# Changing a minibinder against GlmU, mutant by mutant

The target was the bacterial bifunctional protein GlmU.

Target sequence: MLVGKGCVVGNSTELKNCILFDKVQVPHYNYVGDSILGNYAHMGAGSICSNVKSDKTLVIVRAADGRIETGLKKFGAILGDHVEVGCNSVLNPGTVLEPYSSVYPLSRVRGVVPARHIFKAQDDIVPRS

Starting binder: SLFDIAPLFVGDPKTEEEVRENFERIVEYFKKAKSDNITEEEYESKPRKAGVIYQLTLRRLRQ

Predicted structure:
């Protein structure tokens, strides 16, 4: 496990096999499994990077232009720099949030949220103004 | 730190060479993150994540 400079890791947060770059905040009731969190990424209270599929199959990253097969049963999320995850959101295994994207609270997220977009719902991902 | 000036996904790379250089830098950083008391599977999983970043970046550039 590697944690960059200036990170806030709350005493209620669990990290498993993660890399946190610099200035990452995972302050309250977070679970972060097998994930990479970029500089300045912030996970709202209770949000989770899930790392194992319920059917235990290999994790696939579902990009807009095709799938990326990871070859791994344990593969959490990849958060780009300056990503903000709303409270109590769950990122499914293989979720990628590109830089400056954000996710509304209480979301179930799968696939790739493109840079500088807001995830309001799986069918409602809009550019940030 | 190694990432003070090199954000994940490397801002907006303009060439495949820039994307490859970023990928190689991230992989070297992940190799330095190896510690005692992690399994080889846990250690090897980090290059796979760097590979995902690399593929997503290349796909965006090639559009």
């Amino acid at each position: 496990m590697l944690v960059g400079k200036g990170c806030v890791v709350g005493n209620s947060t669990e990290l498993k096999n993660c890399i946190l770059f610099d200035k990452v905040q995972v302050p309250h009731y977070n679970y972060v499994g097998d994930s990479i969190l970029g500089n300045y990424a912030h996970m709202g209270a209770g949000s989770i990077c899930s790392n194992v599929k319920s059917d235990k199959t290999l994790v696939i990253v579902r990009a807009a232009d095709g799938r990326i097969e990871t070859g791994l049963k344990k593969f959490g999320a990849i958060l780009g720099d300056h990503v903000e995850v709303g409270c109590n959101s769950v990122l499914n295994p293989g979720t990628v949030l590109e830089p400056y994207s954000s996710v509304y609270p209480l979301s179930r997220v799968r696939g790739v949220v493109p840079a500088r977009h807001i995830f309001k719902a799986q069918d409602d991902i809009v550019p940030r103004s | 730190s190694l990432f003070d000036i090199a954000p994940l996904f490397v801002g907006d790379p303009k060439t495949e060479e820039e994307v490859r250089e970023n990928f190689e830098r991230i992989v070297e950083y992940f190799k330095k993150a190896k510690s005692d008391n992690i399994t080889e599977e846990e250690y090897e999983s980090k290059p796979r994540k760097a590979g995902v970043i690399y593929q997503l970046t290349l796909r965006r550039l090639r559009q």

All structures and binding changes described here were computer predictions, not measurements.

## L8R/Y29K/E42A

L8R/Y29K/E42A was predicted to diminish binding relative to the starting design. The binder's Leu8, in a loop, had rested against target Phe21, Ile36 and Gly38. Its Tyr29, in helix 1, had touched target Leu2, and its Glu42, in helix 2, target Asn17. The mutant could not be placed reliably, perhaps because it brought charges to nonpolar surfaces.

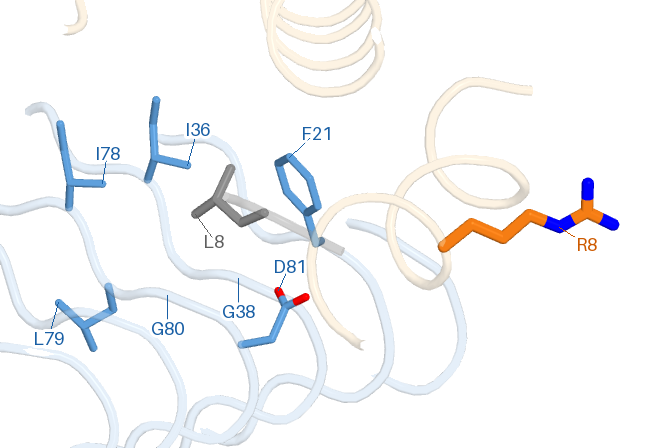
L8R overlaid on the earlier pose near target Phe21, Ile36 and Asp81, with the old side chain gray, the new one orange and target residues blue. Only one of the repeated predictions is pictured each time, with dashes for its possible hydrogen bonds; the text follows the consensus of the predictions, so the two can differ.

## F9Q/L56A

Predicted binding also diminished with F9Q/L56A. Binder Phe9 had lain against target Ile78, Gly80 and Pro99, and binder Leu56 against target Ile68, Val96 and Val112. Both changes removed hydrophobic bulk, which may explain why no dependable complex emerged.

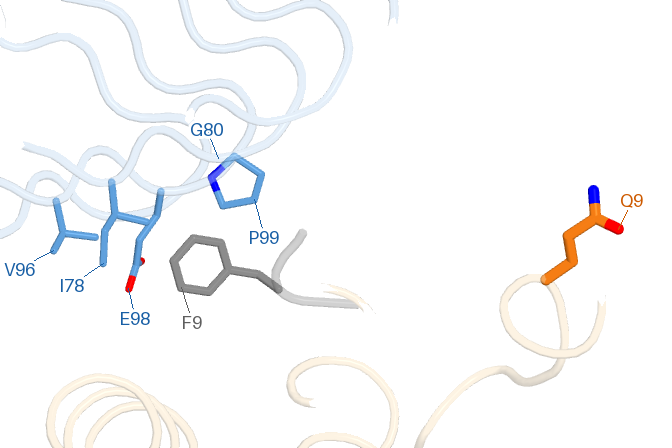
F9Q on the earlier pose, beside target Ile78, Gly80 and Pro99.

## E42Q/L56V

E42Q/L56V was expected to diminish binding. It neutralized the binder side chain beside target Asn17 and shortened the one facing target Ile68, Val96 and Val112. The binder's placement became uncertain, leaving the cost of each change unknown.

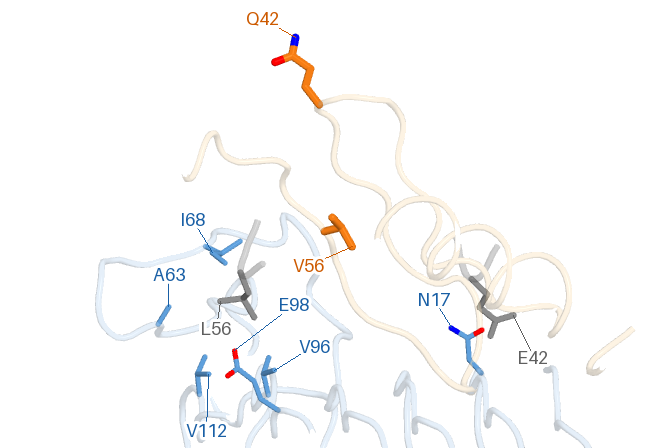
L56V and E42Q on the earlier pose, with target Asn17, Ile68 and Val96.

## F3L/K49V/L56V

With F3L/K49V/L56V, modelled binding diminished. Binder Phe3 had only grazed the target, but Lys49 had hydrogen-bonded to the backbone of target Asp34 while lying along Ser35, Ile36 and Phe75. Valine may have been too short to cover that stretch, though the pose was too uncertain to tell.

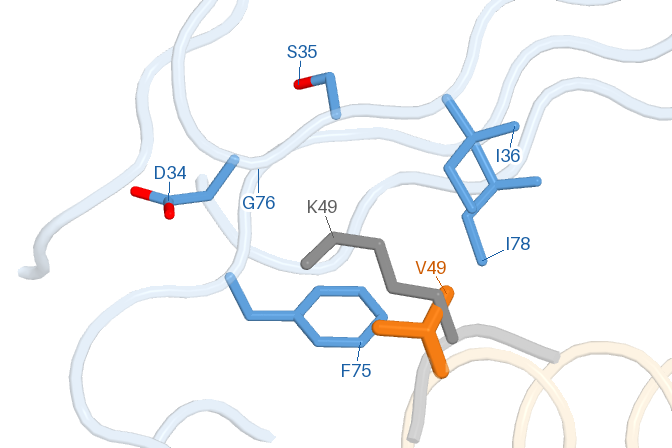
K49V among target Asp34, Ile36 and Phe75.

## F3E/D4Y/S45F

F3E/D4Y/S45F was predicted to diminish binding, so the starting design remained the current lead. Binder Phe3 and Asp4 had made only marginal contact, while Ser45 had hydrogen-bonded to target Asn17. A phenylalanine side chain cannot make that bond, but without a reliable structure this was only a possible cause.

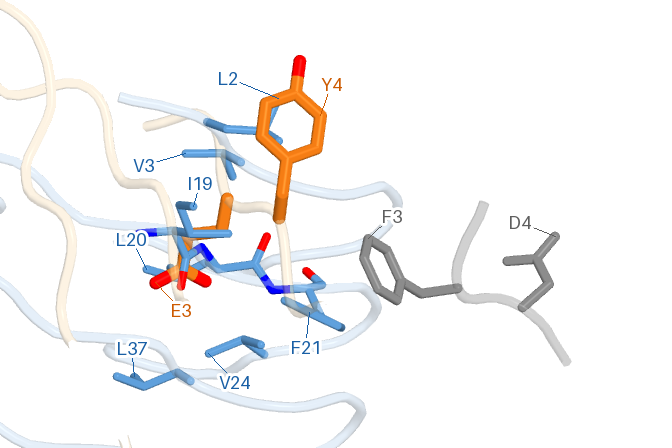
F3E and D4Y on the earlier pose, near target Leu2, Ile19 and Phe21.

## F9S/K49M

F9S/K49M was predicted to boost binding greatly and became the current lead. Binder Met49 gave up lysine's hydrogen bond, kept its packing on target Asp34, Ser35, Ile36 and Phe75, and reached Ile78 too. Long, flexible and uncharged, methionine plausibly suited this largely nonpolar patch.

Binder Ser9 traded phenylalanine's packing for a hydrogen bond to target Asp81. The binder also shifted, bringing its Val10 against target Phe21 and Gly38. Neither change was tested alone, so the credit could not be divided.

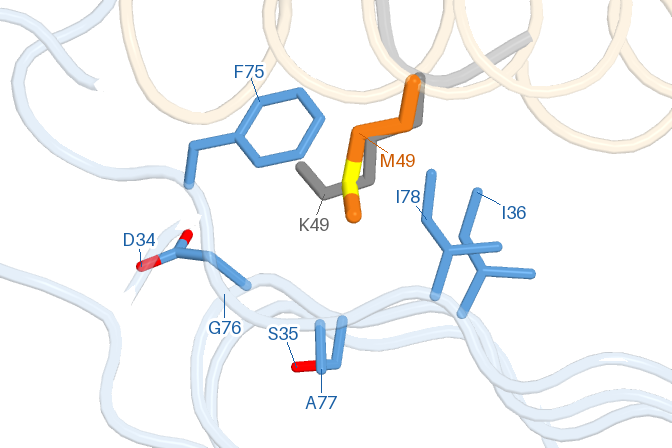
K49M beside target Ile36, Phe75 and Ile78.

## S45A/R48W/M49W

S45A/R48W/M49W sharply diminished predicted binding. Besides replacing the binder's new Met49, it removed Arg48, which had hydrogen-bonded to the backbone of target Thr70 and leaned on Leu72. No trustworthy pose resulted, possibly because adjacent tryptophans were too bulky for this face of helix 2.

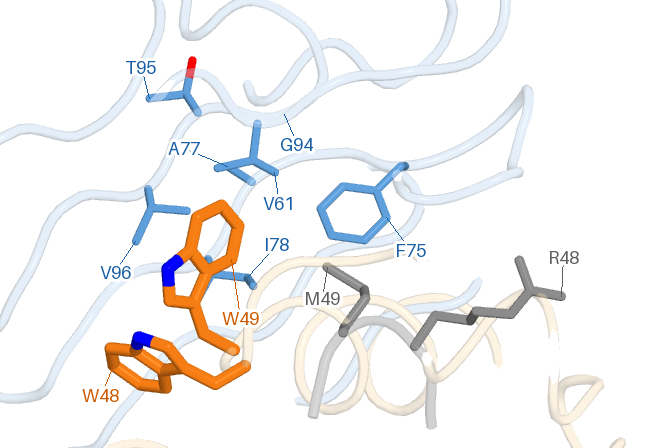
M49W and R48W on the earlier pose, with target Val61, Phe75 and Ile78.

## E41R/I53M/R60D

Binding was predicted to diminish with E41R/I53M/R60D. Binder Met53 spread beyond target Ile36 and Ile78 to neighbors including Phe21, and binder Asp60 formed a salt bridge with target Arg116, replacing arginine's bridge to Glu98. However, binder position 41 lost its bond to the backbone of target Lys73, the pose moved, and binder Leu8 and Ser9 lost contacts. Wider packing in one place may have displaced the loop nearby.

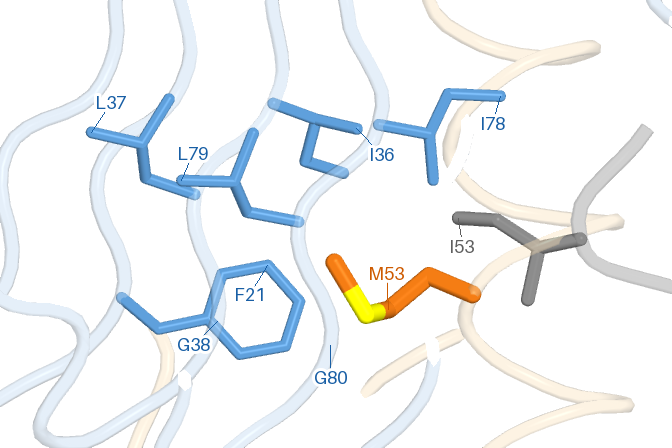
I53M against target Phe21, Ile36 and Ile78.

## S45Q/K46A

S45Q/K46A was expected to diminish binding greatly. Binder Gln45 gained a hydrogen bond to target Asp34 and packed against Leu72. Binder Lys46, though, had hydrogen-bonded to target Asn17 and lain along Cys18 and Ile19, and alanine kept none of this. Losing lysine's polar tip and nonpolar stem probably outweighed the gain.

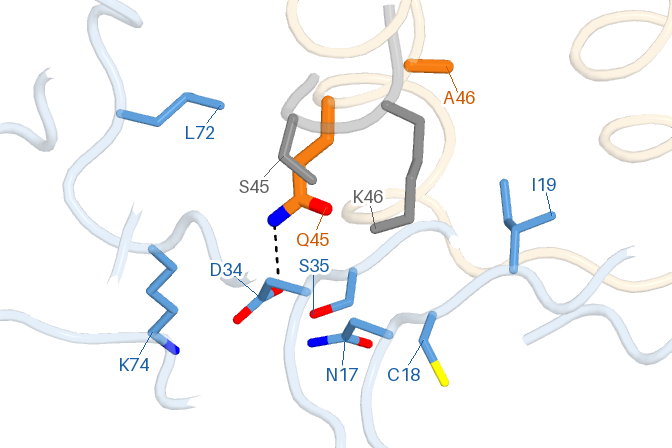
K46A and S45Q with target Asn17, Ile19, Asp34 and Leu72.

## L8A/V10L/L56V

L8A/V10L/L56V boosted predicted binding, and all three changes joined the current lead. Binder Ala8 still touched target Phe21, while binder Leu10 covered target Phe21, Ile36 and Gly38. Backbone bonding to target Asp81 passed from binder position 10 to Gly11. The larger residue at 10 may have made up for the smaller one at 8.

Binder Val56 kept target Val96 and Val112 and exchanged Ile68 for Glu98. L56V had already appeared in two losing mutants, a reminder that a group's outcome is no verdict on each member.

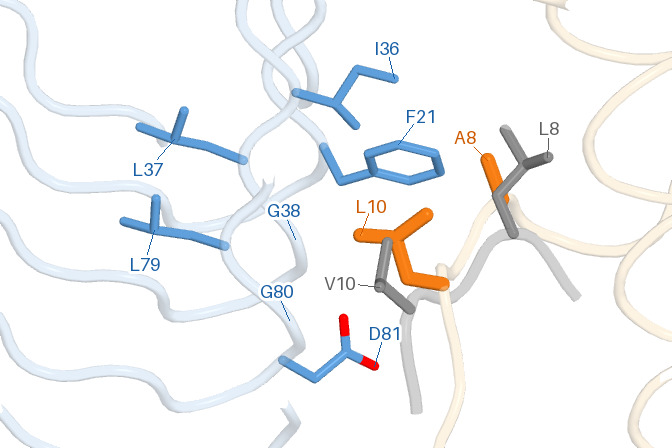
V10L and A8's parent change, L8A, near target Phe21, Ile36 and Gly38.

## L10K/R48V/I53V

For L10K/R48V/I53V, computed binding diminished steeply, and the binder could not be positioned with confidence. It now offered a charge to target Phe21 and Ile36, no arginine to the target loop around Leu72, and a shorter side chain to target Ile78. Any of these could have contributed.

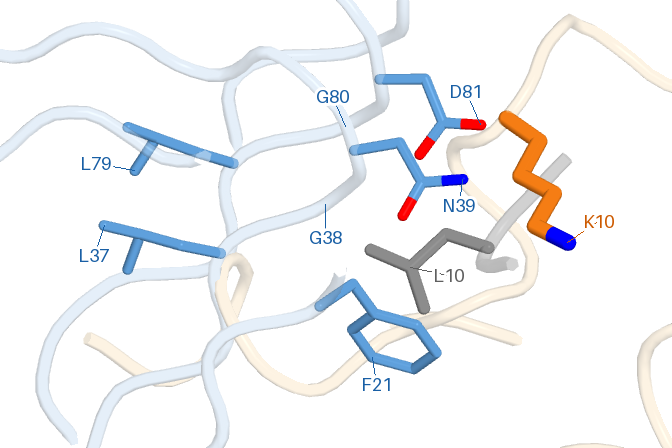
L10K on the earlier pose, near target Phe21, Gly38 and Asp81.

## L10K/D12E/R59I

L10K/D12E/R59I was predicted to diminish binding greatly. In a shifted pose, binder Lys10 found no stable partner, suggesting that lysine could not stand in for leucine on the hydrophobic patch. Salt bridges also vanished between binder position 12 and target Arg116, and between binder position 59 and target Asp65.

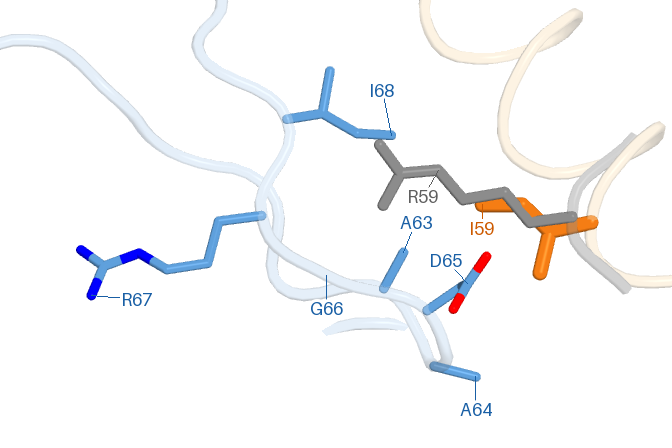
R59I beside target Asp65 and Ile68.

## A8V/L10D/K46H

Modelled binding diminished markedly with A8V/L10D/K46H. No reliable pose was available to explain why. Aspartate at binder position 10 likely suited target Phe21 and Ile36 poorly, and histidine at binder position 46 may have lacked the reach to bond with target Asn17.

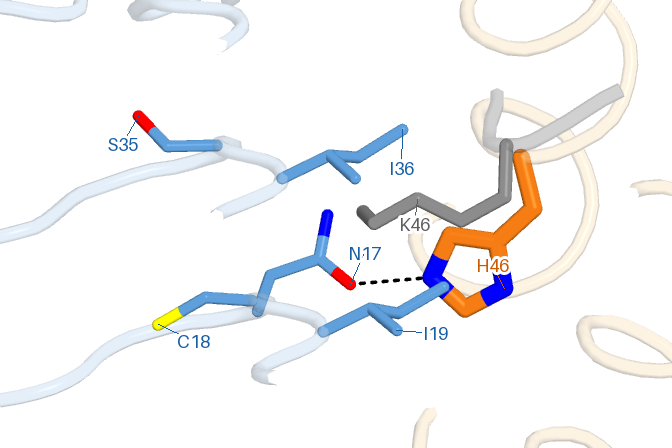
K46H near target Asn17, Cys18 and Ile19.

## A8L/D12I

A8L/D12I was expected to diminish binding substantially. Binder Ile12 packed against target Pro99, Tyr100 and Ala115 but could not keep aspartate's salt bridge to Arg116. The binder's restored Leu8 made no lasting contact, and its Leu10 slipped off target Ile36. The added nonpolar contact apparently did not repay these losses.

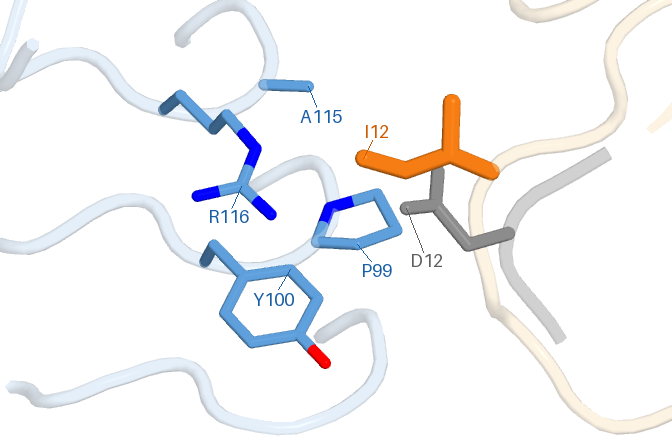
D12I with target Pro99, Tyr100, Ala115 and Arg116.

## I5M/E21A/S45Q

I5M/E21A/S45Q was predicted to boost binding and was carried forward as the current lead. Binder Ser45 had simply touched target Leu72. The longer glutamine kept that contact and hydrogen-bonded to target Asn17, Asp34 and the backbone of Lys74. Binder positions 5 and 21 had no consistent target contact before or after, making S45Q the likeliest contributor, although it was not isolated. Unlike S45Q/K46A, this mutant retained Lys46.

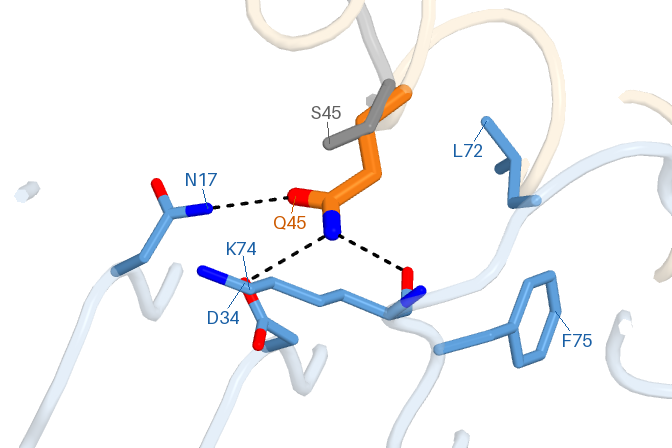
S45Q among target Asn17, Asp34, Leu72 and Lys74.

## R48E/Q55N

R48E/Q55N greatly diminished predicted binding. Binder Glu48 lost arginine's hold on target Thr70 and Leu72, and the binder's shorter Asn55 no longer met target Ile68. Glutamate cannot normally donate a hydrogen bond to a backbone carbonyl as arginine can, which may have helped unseat the binder. As the pose moved, helix 1 also lost contacts with target Phe21 and Leu2.

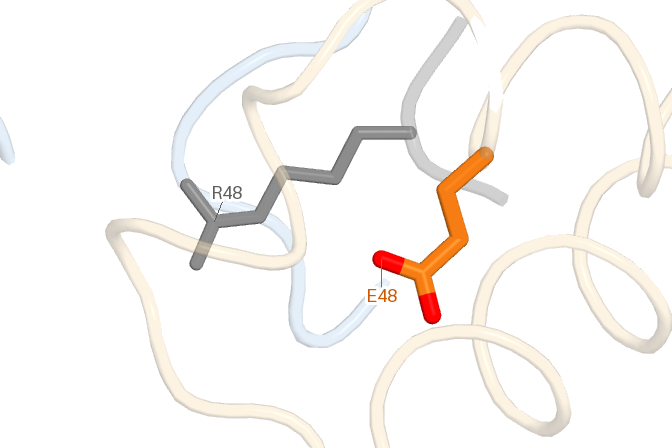
R48E with the old binder overlaid on the new pose and no target residue near enough to draw.

## S1G/I26N/K46A

With S1G/I26N/K46A, binding was predicted to diminish sharply. Binder Gly1 and Asn26 only brushed the target. Binder Ala46 lost the bond to the backbone of target Asn17 and the packing on Ile36, and scarcely reached Ile19. This again suggested a need for lysine, though I26N could also have contributed.

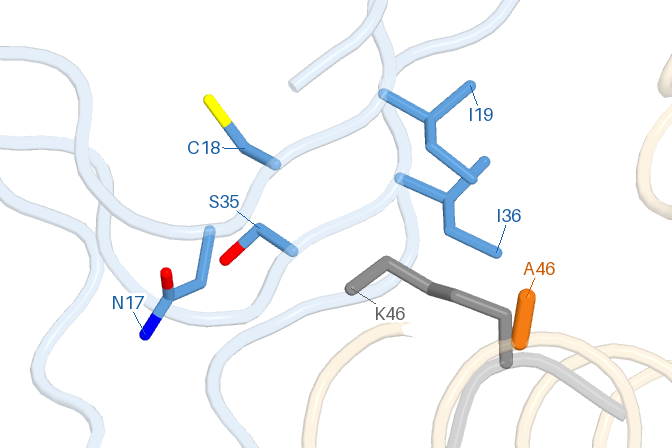
K46A beside target Asn17, Ile19 and Ile36.

## I26N/N37L

I26N/N37L strongly diminished computed binding. Neither binder position held a steady contact before or after, and small rearrangements elsewhere did not explain the result. One possibility is that Ile26 supported the binder's own fold from within helix 1.

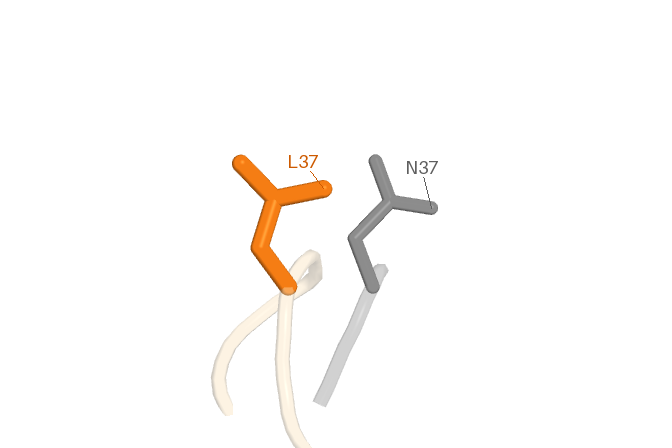
N37L with the old binder overlaid on the new pose and no target residue within drawing range.

## D12E/Q45R/K46A

D12E/Q45R/K46A was predicted to diminish binding greatly. Binder Glu12 kept the salt bridge to target Arg116, and binder Arg45 formed one with target Asp34. However, neither binder Arg45 nor Ala46 bonded to target Asn17, and binder positions 10 and 46 both lost target Ile36. Every mutant containing K46A lost heavily, although it never appeared alone.

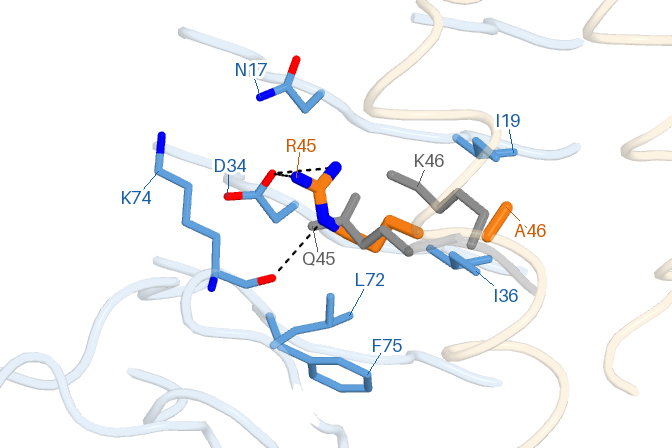
Q45R and K46A with target Asn17, Ile19, Asp34 and Leu72.

## The final design

The best design carried I5M/L8A/F9S/V10L/E21A/S45Q/K49M/L56V, which together were predicted to boost binding greatly over the start.

Final binder: SLFDMAPASLGDPKTEEEVRANFERIVEYFKKAKSDNITEEEYEQKPRMAGVIYQVTLRRLRQ

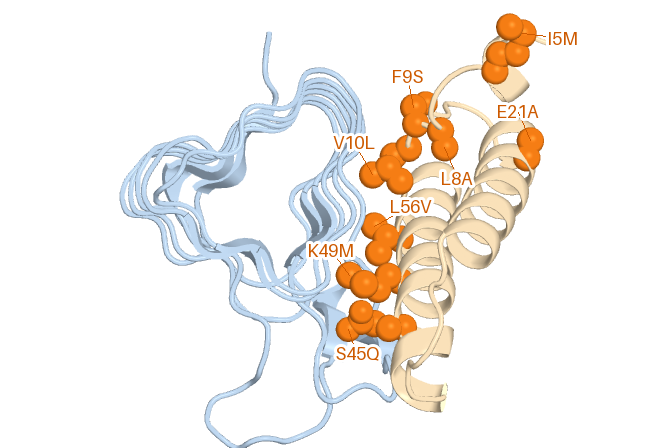
The final complex, with the target pale blue, the binder pale orange and side chains that differ from the start as orange spheres.

## What GlmU wants from a binder

Because changes always came in groups, preferences at single positions are inferences. At the center, the predictions favored hydrophobic side chains over target Phe21, Ile36, Phe75 and Ile78. The binder supplied Leu10, accompanied by a small Ala8, along with Phe30, a flexible Met49, Val52 and Ile53. Valine sufficed at binder position 56.

Around that center, they favored long polar side chains on the binder: Gln45 toward target Asn17 and Asp34, Lys46 toward target Asn17 and Ile19, and Arg48 toward the target backbone near Thr70. Complementary charges completed the interface, with binder Asp12, Arg59 and Arg60 pairing with target Arg116, Asp65 and Glu98, respectively.

The predictions disfavored binders with a charge at position 10, a shorter residue at 46, a replacement for Arg48, tryptophans at 48 and 49, or asparagine in place of Ile26. They also suggested judging any new contact by what is lost alongside it, since several mutants gained packing or a salt bridge and still fell behind.